# Fitting an antibody to a basic face of a winged helix-turn-helix domain

A surface that mixes arginine and lysine with exposed leucine and tyrosine poses an awkward chemical problem. Covering its nonpolar patches also strips water from nearby charges, and a binder has to compensate for that loss. Our target, a winged helix-turn-helix domain-containing protein, presents such a surface to an antibody Fv. All structures and binding effects described here are computed predictions, not measurements.

Target sequence: MDSQSEQILKYLQAGNALTPLEALRKFNCLRLGARIYDLRQQGYVINSLIIKDDISGKRYARYSLVSLN

Starting antibody: VH: QVQLQQSGPRLVRPSQTLSLTCAISGDSISNDDYAWSWIRQSPSRGLEWLGRTLQILYWVNDYAVSVKSRITVNPDTSRNQFTLQLNSVTPEDTALYYCARTKLRSVDDDFGYFDYWGQGTLVTVSS VL: QSALTQPASVSGSPGQSITISCTGTSSGGVRYYDFNWYQQHPDKAPKVLLYEASKRASGVSSRFSGSKSGNTASLTISGLQAEDQADYHCSSDSSNEGHVFGGGTKLTVL

Predicted complex (target, then binder):
Amino acid sequence: MDSQSEQILKYLQAGNALTPLEALRKFNCLRLGARIYDLRQQGYVINSLIIKDDISGKRYARYSLVSLN
Amino acid sequence: QVQLQQSGPRLVRPSQTLSLTCAISGDSISNDDYAWSWIRQSPSRGLEWLGRTLQILYWVNDYAVSVKSRITVNPDTSRNQFTLQLNSVTPEDTALYYCARTKLRSVDDDFGYFDYWGQGTLVTVSS
Amino acid sequence: QSALTQPASVSGSPGQSITISCTGTSSGGVRYYDFNWYQQHPDKAPKVLLYEASKRASGVSSRFSGSKSGNTASLTISGLQAEDQADYHCSSDSSNEGHVFGGGTKLTVL
């Protein structure tokens, strides 16, 4: 697992949700979708919720880790 | 019908900036489902993705490592178009340049494919 | 050198099936996500055939099919026709270089 994916995983494991813009700001991650795909392939259960921004009307995904235990 | 119409100079001198414009009709540059890409094609390197612009609340750019230091892709929402600027060109930048719409797998997904392409602009970099 | 390796050329007779491979490097832990395939006739822009390795784009004949195993994608064209003679390009999103293309394959229908 690369360093960026590890940082994202730790952030999610701490109970935080994560959006593409937050990933860019916090982890310099331009491709959060790819990192989430990689984590899911490793067996992590990650939910995505599609949100519509009230101001811009733009849609985006918010990711969160599902606690299995 | 979605159409991408390219314009820009076909001859550029070494060390100068290559600038191309892609005008979009039949869709909005602000459509959440898409990103907007530049791709070039040469006999020696084949097809080469150069970069894209997309709007995730704000406009962000994602560039190929090979050109990241020299490239800028700019959206222009008022004209429904986007541009390529490639600085400090050399003869190795001679290629057929395409703009393309990237259909994204989901709203914020990084993965995608190019469903509509411009007509292509052959740009020669030569003294 | 292209990030995705394709054969330079393939050939087949009308009515036959052919398969074109597209392989990403396994070195350095590089991952390739969705594989896509494009057809390009002379003097024309590429046209998408398949995305997500096996999904056909709108209007694409079921004679075109695809599959993926590991870092290798395959395009199969069944019932070859003269108009299938073209260049074929694969592409993928890579973990380290953004979007990448293969070197292309020239298909000759004999």

Numbering runs sequentially along each chain rather than following an antibody scheme. Antibody residues are marked heavy or light, and all others belong to the target. Each mutant is compared with the parent sequence, meaning the best design so far.

In the starting model, CDR-H1 faces target K58 and R59, while CDR-H2 extends from that strand to the helical residues P20 and L21. CDR-H3 and CDR-L1 share the helix bearing target A34 and Y37. Both chains approach target R31 in the loop just before it.

## The heavy loops between the target's strands and helices

The first mutant changes V to I at heavy position 107, in CDR-H3, and is predicted to be neutral. Valine rests against target R59, and isoleucine keeps that contact while also reaching Y60. The strand seems to have room for an extra carbon without rewarding it, so valine stays.

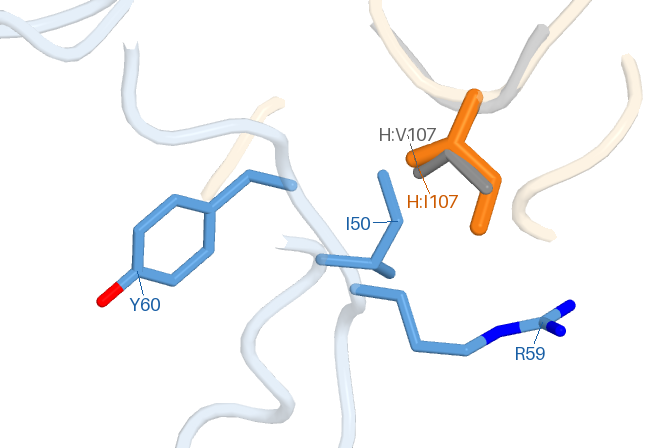
V to I at heavy position 107, with the old side chain in gray, the new one in orange, and target I50, R59 and Y60 in blue. The close-ups each come from a single predicted structure, whose polar contacts are dashed; some don't hold up in repeat predictions, and the text doesn't count them.

Next door, D to E at heavy position 108 improves the modelled interface. Aspartate lies against target P20, which offers nothing to its charge. Glutamate instead forms a salt bridge with R40, hydrogen bonds to S48, and meets Y63 through packing and a backbone hydrogen bond. The added methylene probably brings the carboxylate within reach of suitable partners. This mutant becomes the parent sequence.

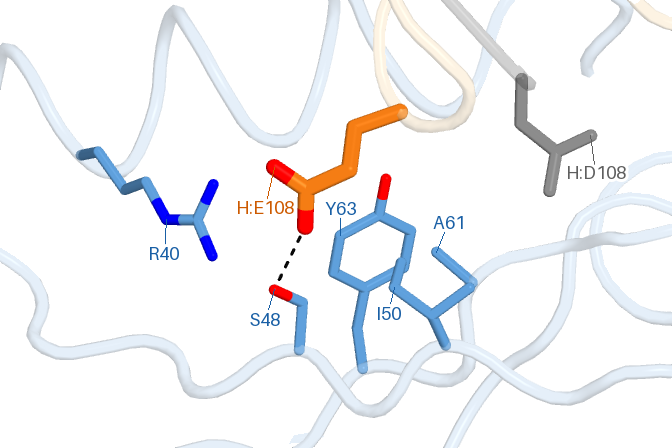
D to E at heavy position 108, with the old binder laid onto the new pose beside target R40, S48 and Y63.

With I to F at heavy position 56, in CDR-H2, predicted binding is weaker. Isoleucine sits against target P20, whereas phenylalanine leaves it and only grazes K58. Heavy Y58 picks up target L24, but that does not compensate. The branched side chain appears to fit beside this proline better than a rigid ring, and it is retained.

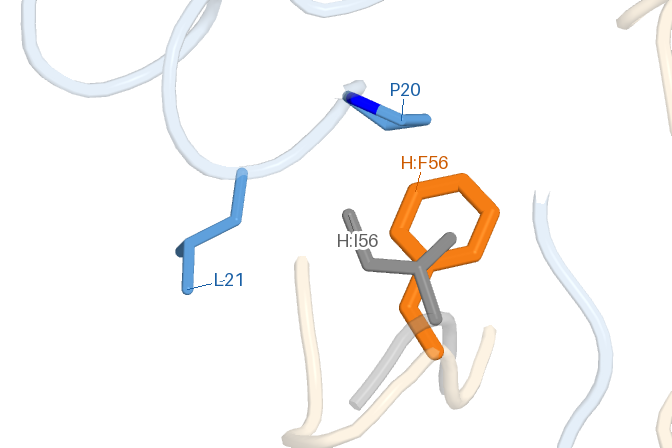
I to F at heavy position 56, shown with target P20 and L21.

## Around target R31 and K58

Changing D to T at heavy position 110, in CDR-H3, is predicted to be deleterious. In the parent sequence, aspartate lies against target R31, but threonine makes no persistent contact. The neighbours also shift: heavy V107 loses target I50 and Y60, while heavy E108 gains I50 and A61. The acid may help position the loop, and it stays.

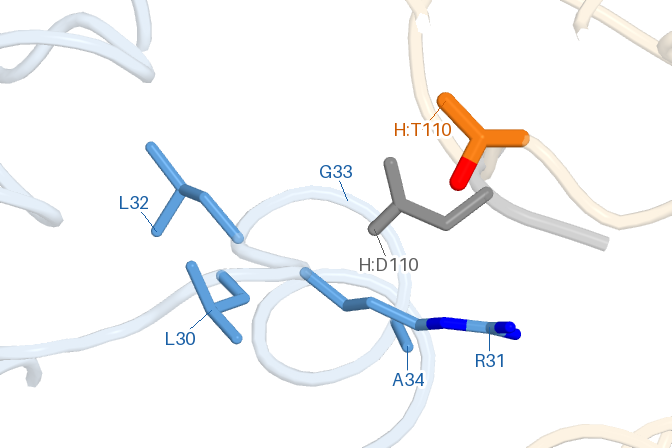
D to T at heavy position 110, beside the target segment from L30 to A34.

In CDR-L3, G to D at light position 98 reduces predicted binding. Glycine scarcely reaches target R31, while aspartate packs against it and forms a salt bridge. Elsewhere, light S95 gains a backbone hydrogen bond to target R35, and heavy D32 loses its packing with K58. With acids already surrounding R31, desolvating another may cost more than the bridge returns. The substitution is dropped.

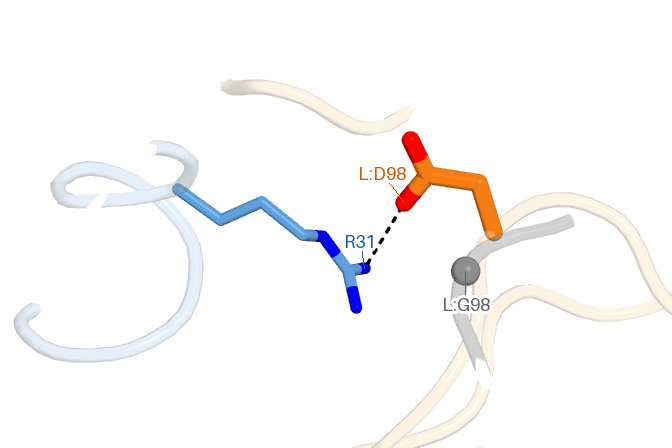
G to D at light position 98, shown with target R31.

Predicted binding is much weaker after R to Y at heavy position 52, in CDR-H2. The arginine sits close to target R31, so removing its charge might seem helpful. However, the mutant cannot be placed on the target with confidence, leaving the cause unclear. The arginine, which may support the surrounding antibody loops, is kept.

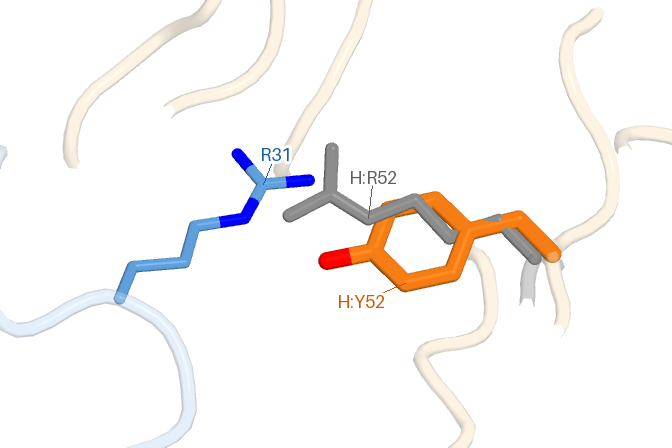
R to Y at heavy position 52, shown with target R31.

With D to N at heavy position 110, the modelled interface deteriorates. Asparagine fails to maintain the contact with target R31, heavy D32 loses its hydrogen bond to the R59 backbone, and heavy V107 leaves I50. Since both threonine and this close mimic of aspartate fall short, the negative charge is probably what matters. Aspartate remains.

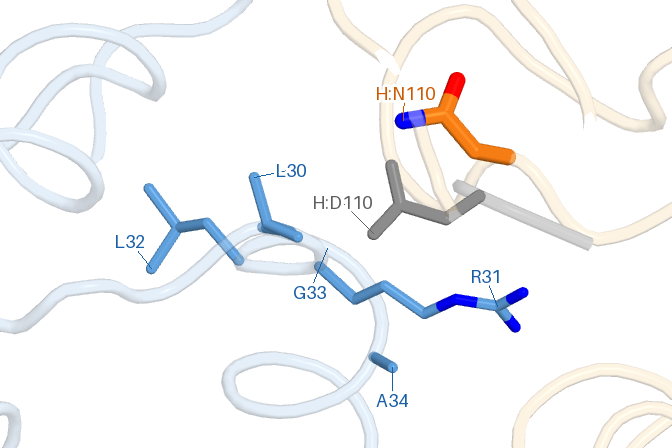
D to N at heavy position 110, alongside target L30, R31, L32, G33 and A34.

Substituting Q to D at heavy position 55, in CDR-H2, leaves predicted binding essentially unchanged. Both side chains lie along target K58, with a salt bridge replacing glutamine's hydrogen bond, and heavy L57 now touches the lysine too. Either polar partner seems adequate here, so the parent sequence stands.

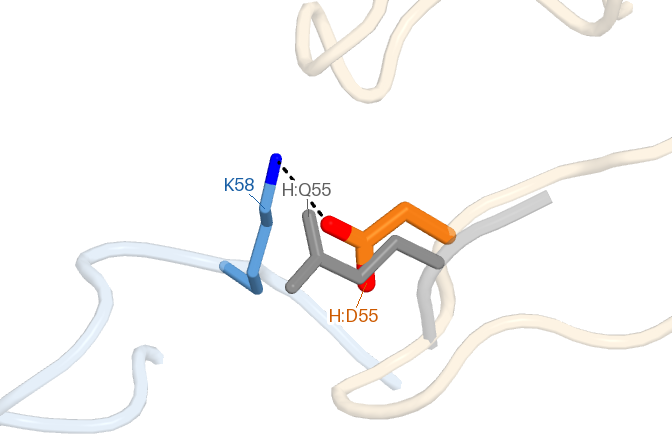
Q to D at heavy position 55, shown with target K58.

The substitution D to A at light position 93, in CDR-L3, is predicted to be strongly deleterious. Aspartate forms a salt bridge with target R31, which alanine cannot do. That loss is a plausible cause, but the mutant has no reliable bound model, and a change in loop shape is also possible. Aspartate is retained.

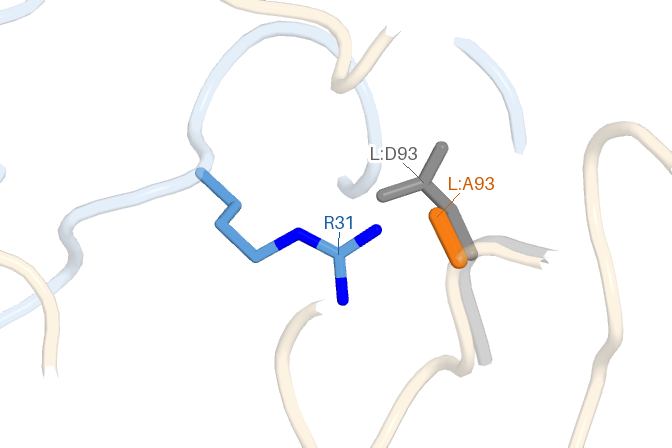
D to A at light position 93, shown with target R31.

For G to A at light position 98, predicted binding is stronger. The new methyl group rests against target R31, which glycine hardly touches. The arginine also changes partners, trading salt bridges with heavy D62 and light D93 for a bridge to heavy D110 and a hydrogen bond to the light S94 backbone. Alanine plausibly supplies packing without the desolvation cost of aspartate. It joins heavy E108 in the parent sequence.

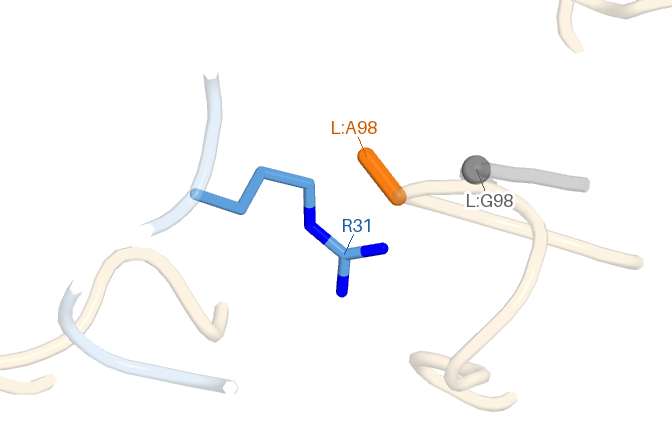
G to A at light position 98, shown with target R31.

## Along the helix from target G33 to R40

When CDR-H3 takes D to S at heavy position 109, the modelled interface deteriorates sharply. Aspartate only brushes target G33 and serine has no lasting contact, so the local picture explains little. Farther away, heavy D32 and heavy D33 lose their salt bridges with target R59, although CDR-H2 gains packing on L21 and L30. The aspartate may help set how the antibody sits, and it is kept.

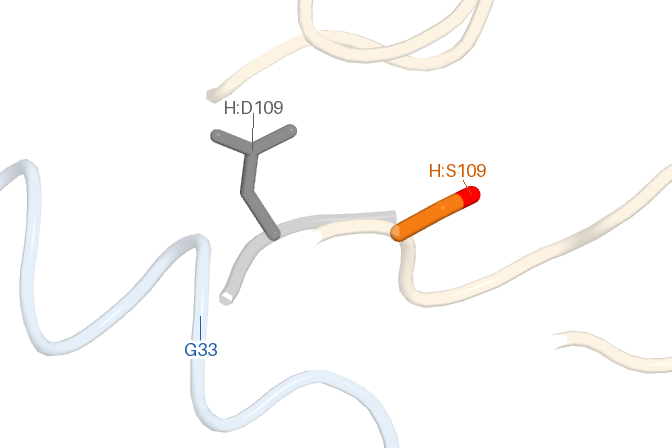
D to S at heavy position 109, shown with target G33.

In CDR-L1, Y to F at light position 33 weakens predicted binding. Tyrosine covers target A34, Y37 and D38 and hydrogen bonds to R35 and D38. Phenylalanine still lies against Y37 and D38 but loses the rest, and light R31 gives up a salt bridge with target D2. The hydroxyl appears to secure the ring on this partly charged helix, so tyrosine stays.

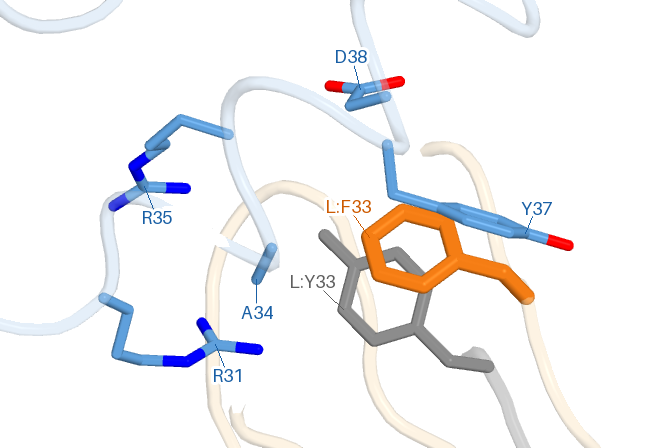
Y to F at light position 33, beside target A34, R35, Y37 and D38.

The mutant with E to Q at heavy position 108 has reduced predicted binding. Glutamine abandons target R40, S48 and Y63, instead hydrogen bonding to the R59 backbone and leaning on Y60. Aspartate offers the charge without the length, and glutamine the length without the charge, which suggests that this site needs both. Glutamate is retained.

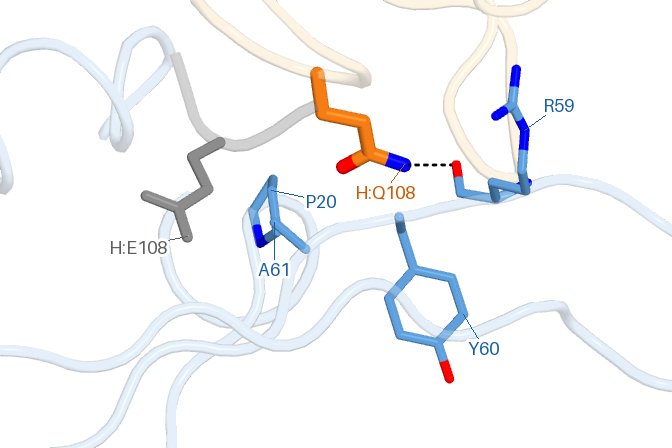
E to Q at heavy position 108, with the old binder laid onto the new pose beside target P20, R59, Y60 and A61.

Back in CDR-L3, S to A at light position 95 greatly reduces predicted binding. Serine makes only glancing contact with target R31 and R35, and alanine actually gains a backbone hydrogen bond to R35. Meanwhile, heavy D62 loses target L30 and light R31 loses its bridge to D2. These changes hardly explain so large an effect, though the hydroxyl might help organise the loop. Serine stays.

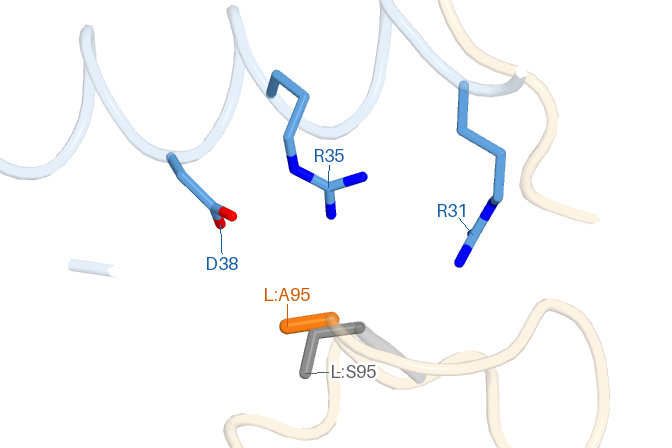
S to A at light position 95, shown with target R31, R35 and D38.

## The strand around target R59 and the neighbouring leucines

A change of Q to M at heavy position 55 is predicted to be deleterious. Methionine preserves the packing against target K58 but loses the hydrogen bond. Given that aspartate is tolerated, the lysine seems to need an oxygen partner as well as something to lie against. Glutamine remains in place.

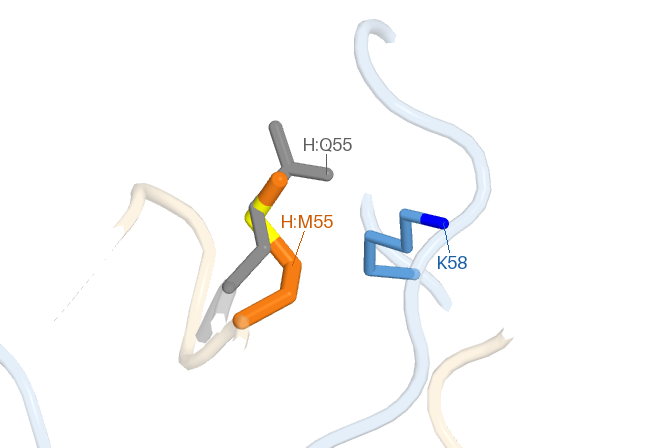
Q to M at heavy position 55, shown with target K58.

After V to W at heavy position 107, predicted binding is far weaker. Valine in the current parent sequence touches target I50, R59 and Y60, and tryptophan adds A61. However, the salt bridges from heavy E108 to target R40 and from heavy D110 to R31 disappear. Unlike the modestly larger isoleucine, the indole probably displaces the loop's acids. Valine is kept.

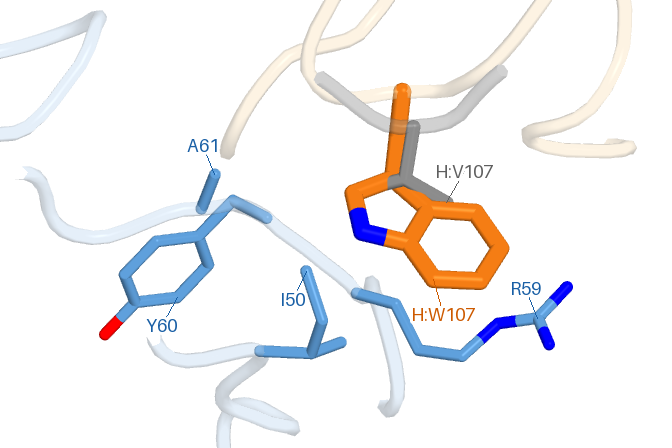
V to W at heavy position 107, beside target I50, R59, Y60 and A61.

In CDR-H1, D to R at heavy position 32 makes the modelled interface deteriorate markedly. Aspartate holds target R59 by a salt bridge and a hydrogen bond to its backbone. Arginine keeps the packing on K58 but bonds to the S56 backbone instead, and heavy Q55 loses its hydrogen bond to K58. A positive charge is probably poorly suited to this basic strand, and the substitution is not carried forward.

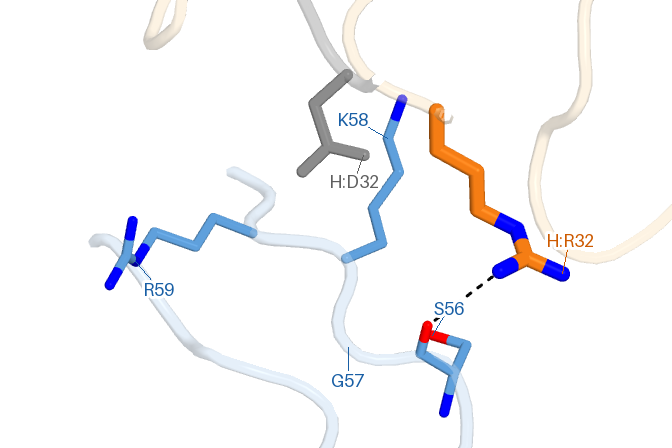
D to R at heavy position 32, alongside target S56, G57, K58 and R59.

In CDR-H2, Y to I at heavy position 58 is predicted to be beneficial. Tyrosine spans target L21 and L24, whereas isoleucine touches only L21, and heavy V60 now meets L30. The smaller aliphatic side chain may let the loop settle more comfortably against these leucines. This mutant becomes the parent sequence.

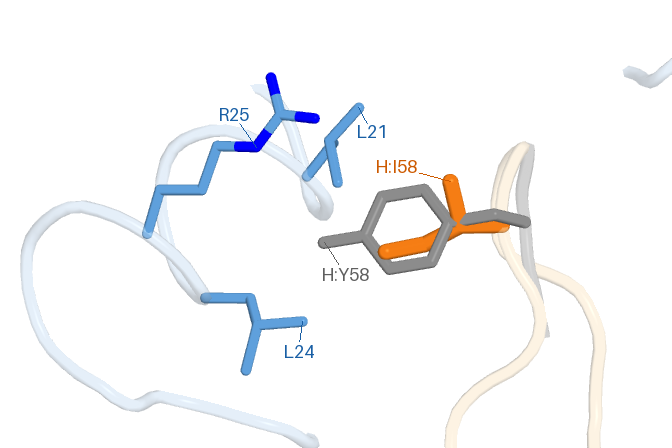
Y to I at heavy position 58, shown with target L21, L24 and R25.

## The interface as a whole

The best design combines D to E at heavy position 108, G to A at light position 98 and Y to I at heavy position 58. Its predicted binding is much stronger than that of the starting antibody, and its interface is modelled with confidence.

Final antibody: VH: QVQLQQSGPRLVRPSQTLSLTCAISGDSISNDDYAWSWIRQSPSRGLEWLGRTLQILIWVNDYAVSVKSRITVNPDTSRNQFTLQLNSVTPEDTALYYCARTKLRSVEDDFGYFDYWGQGTLVTVSS VL: QSALTQPASVSGSPGQSITISCTGTSSGGVRYYDFNWYQQHPDKAPKVLLYEASKRASGVSSRFSGSKSGNTASLTISGLQAEDQADYHCSSDSSNEAHVFGGGTKLTVL

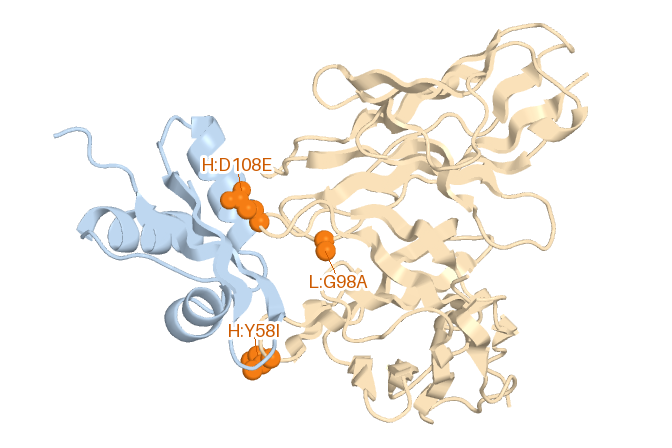
The whole final complex, with the target in pale blue, the binder in pale orange and the side chains that differ from the start as orange spheres.

The predictions favor well-placed acids opposite the target's arginines: glutamate at heavy 108 for R40, aspartate at heavy 110 for R31, and aspartate at heavy 32 for R59. They also favor glutamine or aspartate at heavy 55 beside K58, and tyrosine at light 33, whose ring and hydroxyl both engage the helix.

For nonpolar contacts, the models prefer aliphatic side chains: valine or isoleucine at heavy 107, isoleucine at heavy 56 and heavy 58, and alanine at light 98. They argue against bulky rings at those heavy positions, a positive charge facing target R59, and a further acid at light 98. They also favor preserving heavy R52, heavy D109, light D93 and light S95, where the tested substitutions carry large predicted penalties even though the final contacts give little sign of their importance.